Designing a minibinder against a Paenibacillus group-specific protein

The starting design is a 63-residue minibinder with no well-defined way of sitting on its target, a group-specific protein from Paenibacillus. All structures and binding effects here are inferred by computation, not measured.

The target sequence: MSEFSESYHYRTSDPLIVKEILKNAQQEGYVLPPENGWVTFVVKDSQFEPLPAIVNHNPGMLLHYVYAEDHGYSVRLFDKSEEISQYFCDWDDEIRIRDDRFDLQPFFKNGLLVEDSELEGLFSPASMDELFHHEPYYRIAQLLGLPYYEWFSYHSVAYNEDGYTGLLRVVRE

The starting binder: KKIVTVRLKRPKKPLKIPKGKPYLSALFWYKNDDGVEVLVAAVVPSEVLVNAPAGTEIEVEVD

Structure prediction before any mutation:
């Protein structure tokens, strides 16, 4: 058992845009109120990977975030249906980084991150001790301004509906 | 969807459990109907994470 987070973050101040994304993609989930320029949402039946239906109905800037404490994390950025940056780091037994399609420039260009020397070493931990000491999976979420990134998924929202103010529920028709 | 029993394993690092949330999102290894181990997301009561030692069995809902 380990901490788990999986969520989508759409760059807008209008949660109704996200409600329409889910409806058009014929997906069920929850939309949270806007915070820090993001509207966070969680999708029923999400399974660690961004759903093609969501990506195919994305009208703007969408981020998919996963953190699984015992296994790894990922950050994947979409401009409409195109994945324009992706980063994976997993650590089942040793650190394995997949960053051949990782690019920070789209994050800077779209105002999602500010250029900072801190980012230079954030994505290349050399050891398990370095990884857990620096906690890059949390730090990148903080730098992005993600409002929800700890113990946060569809399941936690669905079981705690009354704990979230301004929650929009989207059901399939 | 069905309810299965899983055994808590020792985490790779001390857990940072948020205060004031009665249910938390967690990840489990589960052997599915085809005999394949897969990662599944489920909720657990926060008290289980705080108080239960490794080896404790809990029930979780899987799809």
């Amino acid at each position: 058992m380990s901490e788990f987070s999986e969520s989508y973050h759409y760059r807008t101040s209008d949660p109704l845009i996200v409600k329409e994304i889910l409806k058009n993609a014929q997906q069920e989930g929850y939309v949270l109120p806007p915070e820090n320029g993001w509207v966070t949402f969680v999708v029923k039946d999400s399974q660690f990977e961004p759903l093609p239906a969501i990506v195919n109905h994305n009208p703007g800037m969408l981020l998919h975030y996963v953190y699984a404490e015992d296994h790894g994390y990922s950050v994947r950025l979409f401009d409409k249906s195109e994945e324009i940056s992706q980063y994976f780091c997993d650590w089942d037994d040793e650190i394995r980084i997949r960053d051949d399609r990782f690019d920070l420039q789209p994050f800077f260009k779209n105002g999602l991150l500010v250029e900072d020397s801190e980012l230079e070493g954030l994505f290349s931990p050399a050891s398990m001790d370095e990884l857990f000491h620096h906690e890059p999976y949390y730090r990148i979420a903080q730098l992005l301004g993600l409002p929800y990134y700890e113990w946060f998924s569809y399941h936690s929202v669905a079981y705690n509906e009354d704990g979230y103010t301004g929650l929009l529920r989207v059901v399939r028709e | 969807k069905k309810i299965v029993t899983v055994r808590l394993k020792r985490p790779k690092k001390p857990l940072k459990i948020p205060k004031g949330k009665p249910y938390l999102s967690a990840l489990f290894w589960y052997k599915n109907d085809d005999g394949v181990e897969v990662l599944v997301a489920a909720v657990v009561p926060s008290e289980v994470l705080v108080n239960a030692p490794a080896g404790t069995e809990i029930e979780v809902e899987v799809d």

Each variant is built from and compared with the reference, the best design so far. Edits always refer to the binder.

Is complex formation favoured or disfavoured by S25->D + A42->V? Disfavoured, by prediction. These edits put a negative charge on the binder's second strand and a branched side chain on its third. Neither design settles on the target, so there are no contacts to explain the difference, and the start remains the reference.

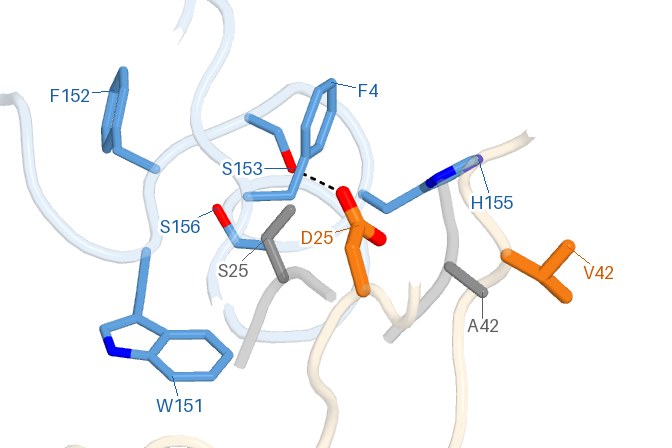
S25->D + A42->V near target F4, W151, S153 and S156, with old side chains gray, new ones orange and target residues blue. Here and below, any dashes link polar atoms that lie close in one sampled model; a bond that most other predictions lack is treated as absent in the text.

If we introduce P11->G, does binding go down? No, it is predicted to rise sharply. The binder now takes up a definite position, with this loop residue brushing target M1, S2, E69 and D70. Such light contact hardly accounts for the gain. More likely, glycine permits a backbone shape that proline's ring forbids. This becomes the reference.

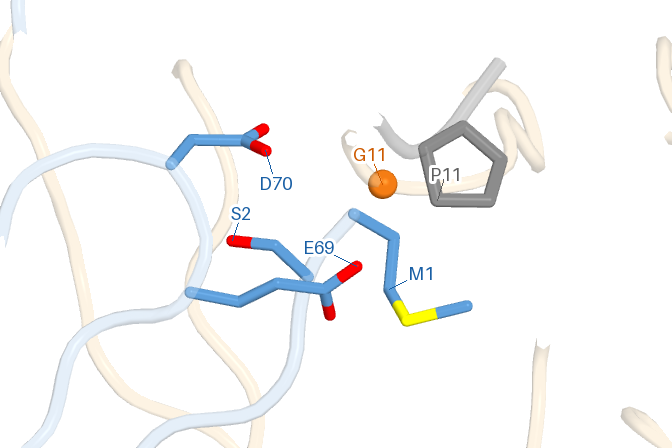
P11->G with target M1, S2, E69 and D70.

Does binding get worse or better with I17->V + A41->K + V50->E? Better, the model suggests. On the third strand, A41 rested against target F4 and H155. Lysine keeps those contacts, reaches target F48, forms a salt bridge with E6 and hydrogen bonds to the S46 backbone. Binder V43 also comes to lie on target H155. Positions 17 and 50 make no lasting contact either way, so lysine is the plausible contributor, though it is not tested alone. All three edits carry forward.

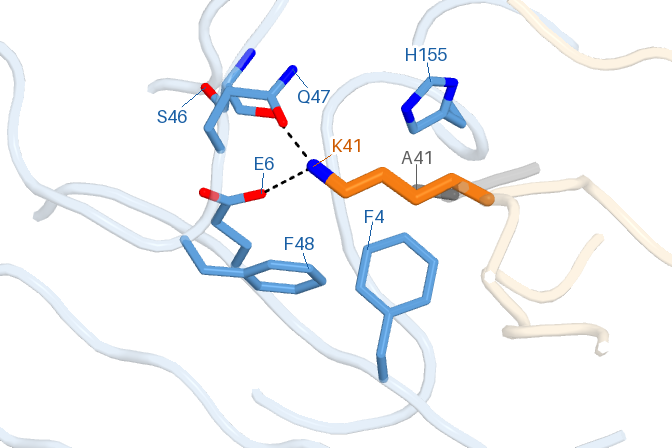
A41->K with target F4, E6, S46, F48 and H155.

Suppose we can afford only variants that improve binding: does L15->N + L27->H + F28->L qualify? It doesn't; predicted binding goes down. The second-strand edits keep their contacts, position 27 with target S2, F4 and F48, and position 28 with target M1. In the loop, however, L15 lay against target W151, which the polar asparagine only grazes. Some packing appears elsewhere, but binder K41 loses its salt bridge and binder K13 its hydrogen bond to target Y67. These losses may outweigh the gains, and the reference stays.

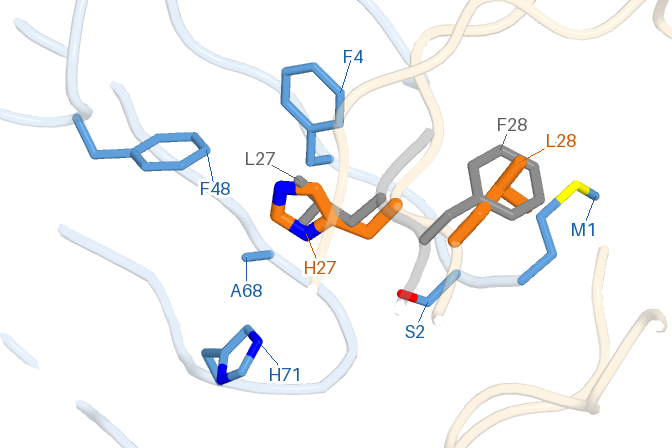
L27->H + F28->L with target M1, S2, F4 and F48.

Would you expect K13->F + K16->R to improve, impair or maintain binding? It likely improves it. Loop residue K13 made salt bridges with target E3 and E135 and hydrogen bonds to Y67 and Y138. Phenylalanine gives these up to nestle among target W91, M128, L131, F132 and Y137, a hydrophobic patch well suited to an aromatic ring. Meanwhile position 16, which had only skimmed target W151, now hydrogen bonds to it through the backbone and takes over the salt bridge with E135. Both edits join the reference.

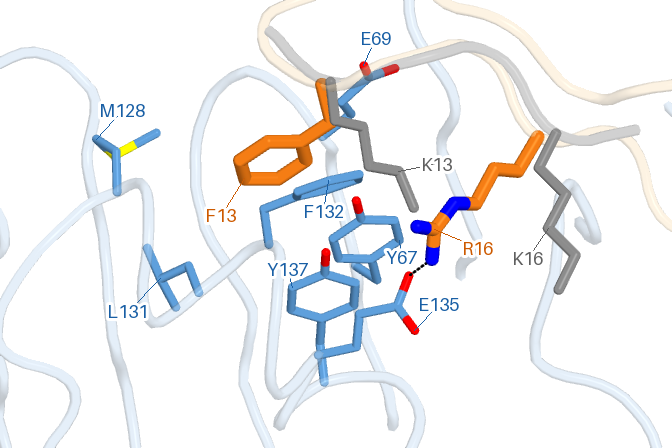
K13->F + K16->R with target E69, M128, L131, F132, E135 and Y137.

Does R16->G favour or disfavour the complex? The prediction is that it disfavours it. The salt bridge with target E135 and the backbone hydrogen bond to target W151 disappear, and binder L8 and A26 slip off target M1. This lone edit shows that arginine matters in the model, probably by tethering the loop to E135. We keep R16.

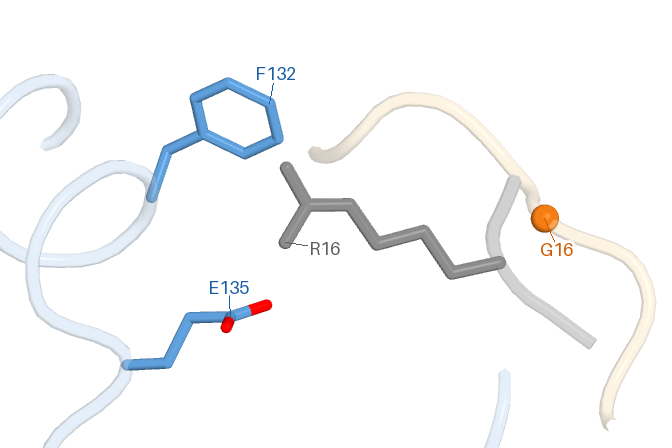
R16->G with target F132 and E135.

With R16->Y + L39->N, does binding fall? Yes, computed binding drops steeply, and the binder no longer has a reliable placement. Tyrosine lacks the charge to pair with target E135, while asparagine replaces a third-strand leucine that leaned on target H71. Either could contribute, and neither is kept.

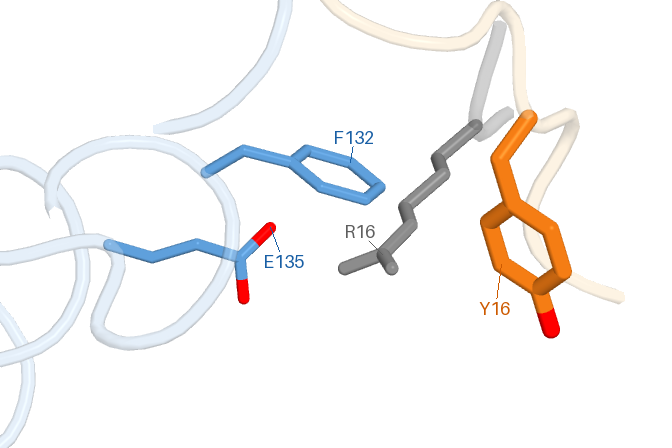
R16->Y laid onto the reference's pose, with target F132 and E135.

Is F13->K + K21->L + S25->A better or worse for binding? Worse, most likely. Lysine at 13 recovers its salt bridge to target E3 but abandons much of the hydrophobic patch. Binder S25 had paired backbones with target F4 and W151 and hydrogen bonded to S153 and S156. Alanine, with no hydroxyl, merely rests against target F4, H155 and S156. Loop position 21 shifts from target W151 to N160. The changes at 13 and 25 both look costly, but cannot be separated here. The reference stands.

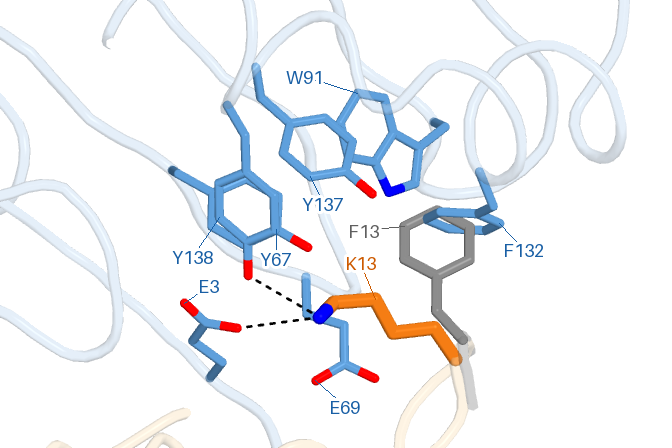
F13->K with target E3, Y67, E69, F132 and Y138.

If only gains in binding earn a place, does L15->S + L24->M + V43->F earn one? It doesn't; predicted binding falls a long way, leaving no settled complex. Binder L15 and second-strand L24 both lay against target W151, and V43 against target H155 and Y159. Serine offers less hydrophobic surface, methionine is more flexible and phenylalanine may be too bulky, but the cause is unresolved.

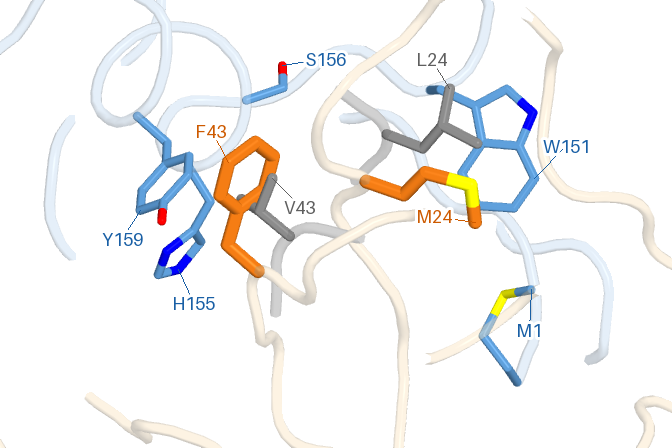
V43->F + L24->M with target M1, W151, H155 and Y159.

What is your estimate for K9->T + L49->F: improved, impaired or maintained binding? Likely maintained. Loop position 9 holds target M1 through its backbone, which threonine does too, adding a side-chain hydrogen bond. In the binder's helix, phenylalanine touches target M1 and W151 just as leucine did, while binder L8 loses touch with M1. With no net gain, the reference is unchanged.

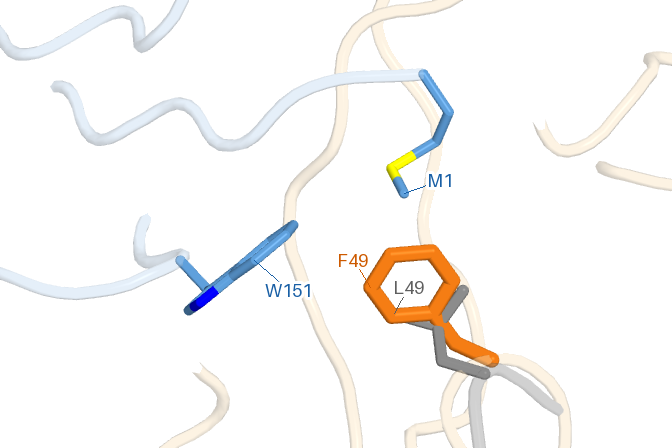
L49->F with target M1 and W151.

Is association favoured or disfavoured by S25->D + L27->A? Strongly disfavoured in the model, which can no longer place the binder with confidence. Aspartate brings a charge into the close-fitting site that S25 occupied between target F4, W151, S153 and S156. Alanine removes most of the side chain that covered target F4 and F48. Both plausibly unsettle the second strand, and both are discarded.

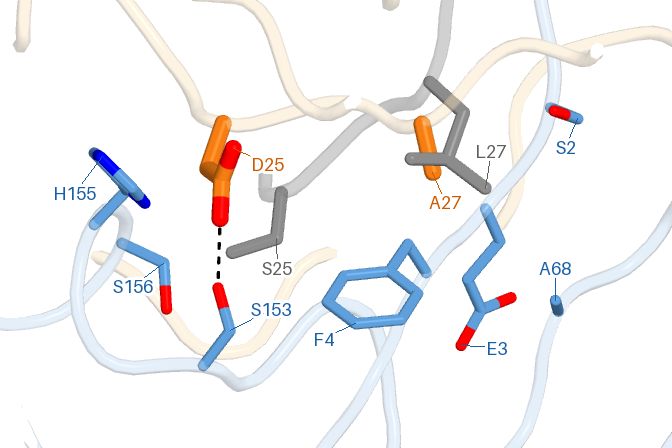
S25->D + L27->A with target S2, F4, S153 and S156.

If we make K12->N + A42->I + V43->Y, does binding go down? Yes, a large drop is predicted, with no dependable pose. Loop residue K12 lay along target D70 and M128 and hydrogen bonded to the backbones of D70, W91 and D92, a span that asparagine is probably too short to cover. Binder A42 only brushed target F4, but enlarging it and V43 together may crowd the third strand. None of these is adopted.

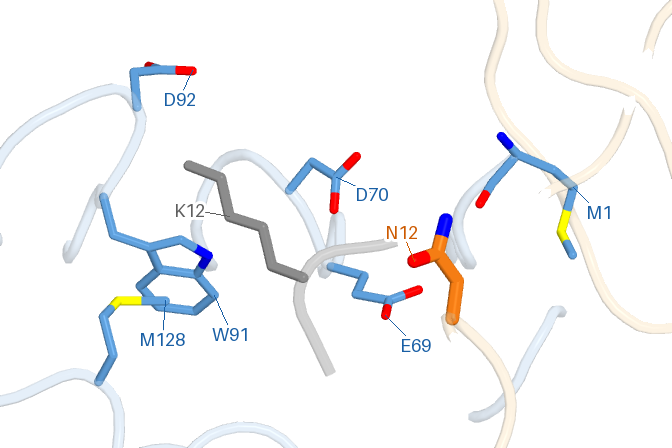
K12->N laid onto the reference's pose, with target E69, D70, W91, D92 and M128.

Will binding be worse or better with P14->I + R16->K + A26->L? Much worse, most likely, and again the binder's position becomes uncertain. Loop residue P14 sat on target F132, and second-strand A26 fitted against target M1 and W151, where leucine may lack room. Lysine retains the charge at 16, but it made no bridge to target E135 when it was there earlier. We keep the reference.

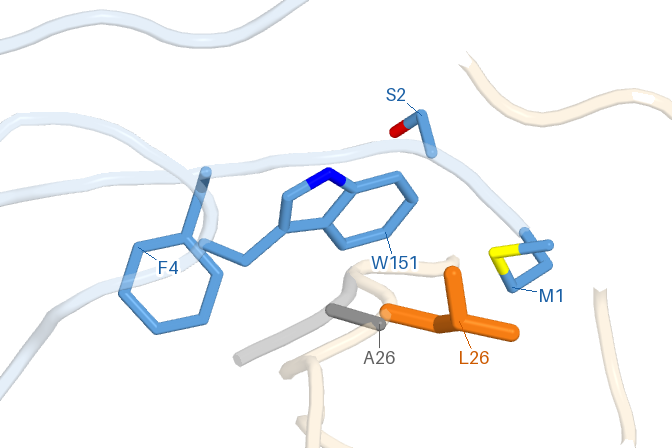
A26->L laid onto the reference's pose, with target M1, S2, F4 and W151.

On a budget that covers only improvements, does L8->M + K12->R + P14->Q make the cut? No; computed binding is far weaker. On the first strand, methionine touches target M1 as leucine did. Arginine at 12 lies against target W91 instead of M128 and loses the side-chain hydrogen bonds to the D70 and D92 backbones. Glutamine at 14 scarcely reaches target F132. The loop's fit seems to depend on shape as well as charge, and these edits are dropped.

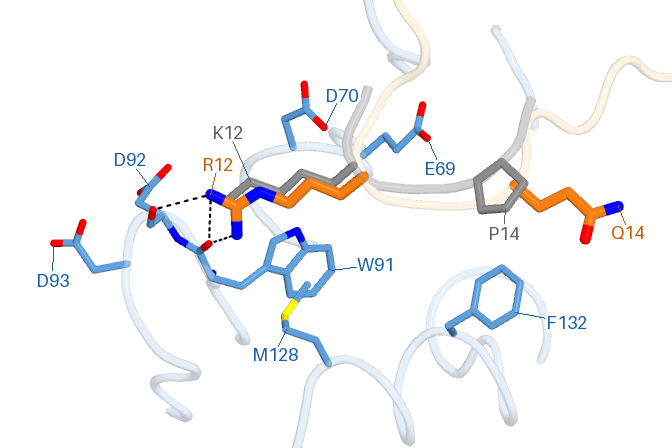
K12->R + P14->Q with target D70, W91, D92, M128 and F132.

Should P14->V + V43->M improve, impair or maintain binding? It likely impairs it severely. Methionine still meets target H155 and Y159, but valine at 14 makes only glancing contact with target F132. The loop also loosens more widely: binder F13 leaves target L131, binder P18 leaves target E150, and binder K21 leaves target W151. Proline's rigidity may hold this stretch in shape, although P14 is never changed alone. The reference stays.

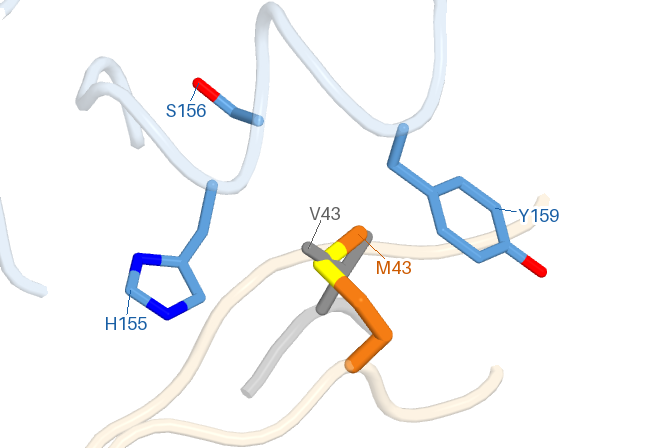
V43->M with target H155, S156 and Y159.

Is complex formation favoured or disfavoured by K21->L + E47->K + A54->E? Favoured, according to the prediction. Leucine lies on target W151 as lysine did, perhaps offering the ring a better hydrophobic partner, although the same edit appeared in an earlier variant that fared worse. Position 47 in the helix and position 54 in a loop stay clear of the target, so the contacts do not really explain the gain. All three edits are kept.

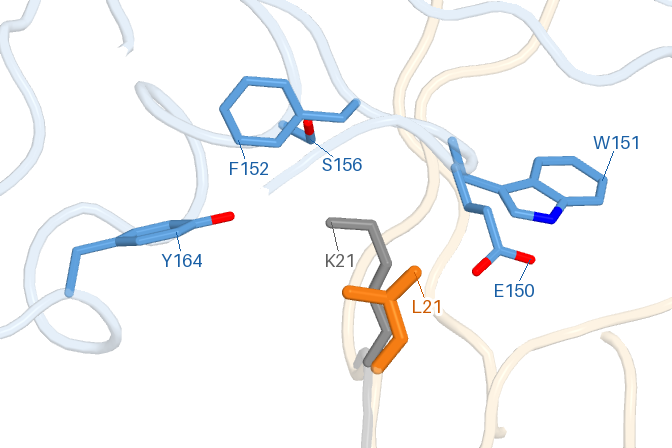
K21->L with target E150, W151, F152 and S156.

That variant is the best overall, with a confidently modelled interface and predicted binding far above the start. It carries P11->G + K13->F + K16->R + I17->V + K21->L + A41->K + E47->K + V50->E + A54->E.

The final binder: KKIVTVRLKRGKFPLRVPKGLPYLSALFWYKNDDGVEVLVKAVVPSKVLENAPEGTEIEVEVD

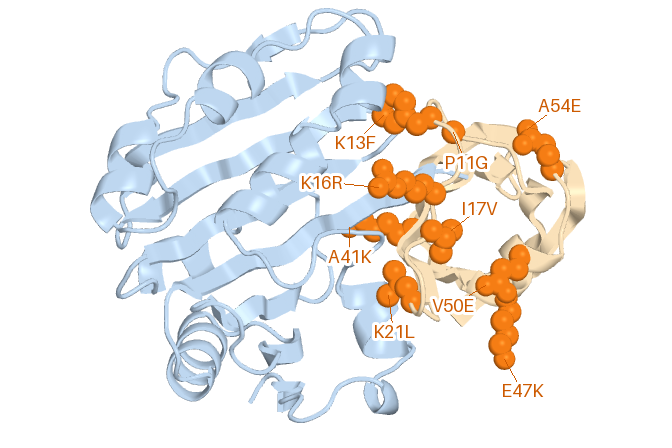
The whole final complex, with the target pale blue, the binder pale orange and side chains that differ from the start as orange spheres.

What does this target want from a binder? The predictions favour a precisely shaped loop, with glycine at 11, lysine at 12 reaching the target backbone around W91 and D92, phenylalanine at 13 in the hydrophobic patch, proline at 14 on target F132 and arginine at 16 paired with target E135. Target W151 is covered by nonpolar binder residues L15, P18, L21, L24 and A26.

They also favour a second strand that pairs with the backbone of target S2 and F4, with a small hydrogen-bonding serine at 25 and leucine at 27. On the third strand, they favour lysine at 41 reaching target E6 and a compact valine at 43 against target H155 and Y159.

Avoid proline at 11 and glycine at 16, the two lessons that rest on single edits. More tentatively, since the evidence comes from combined edits, avoid replacing K12 or P14, putting polar residues at 15 or a negative charge at 25, and adding bulk at 26, 42 or 43.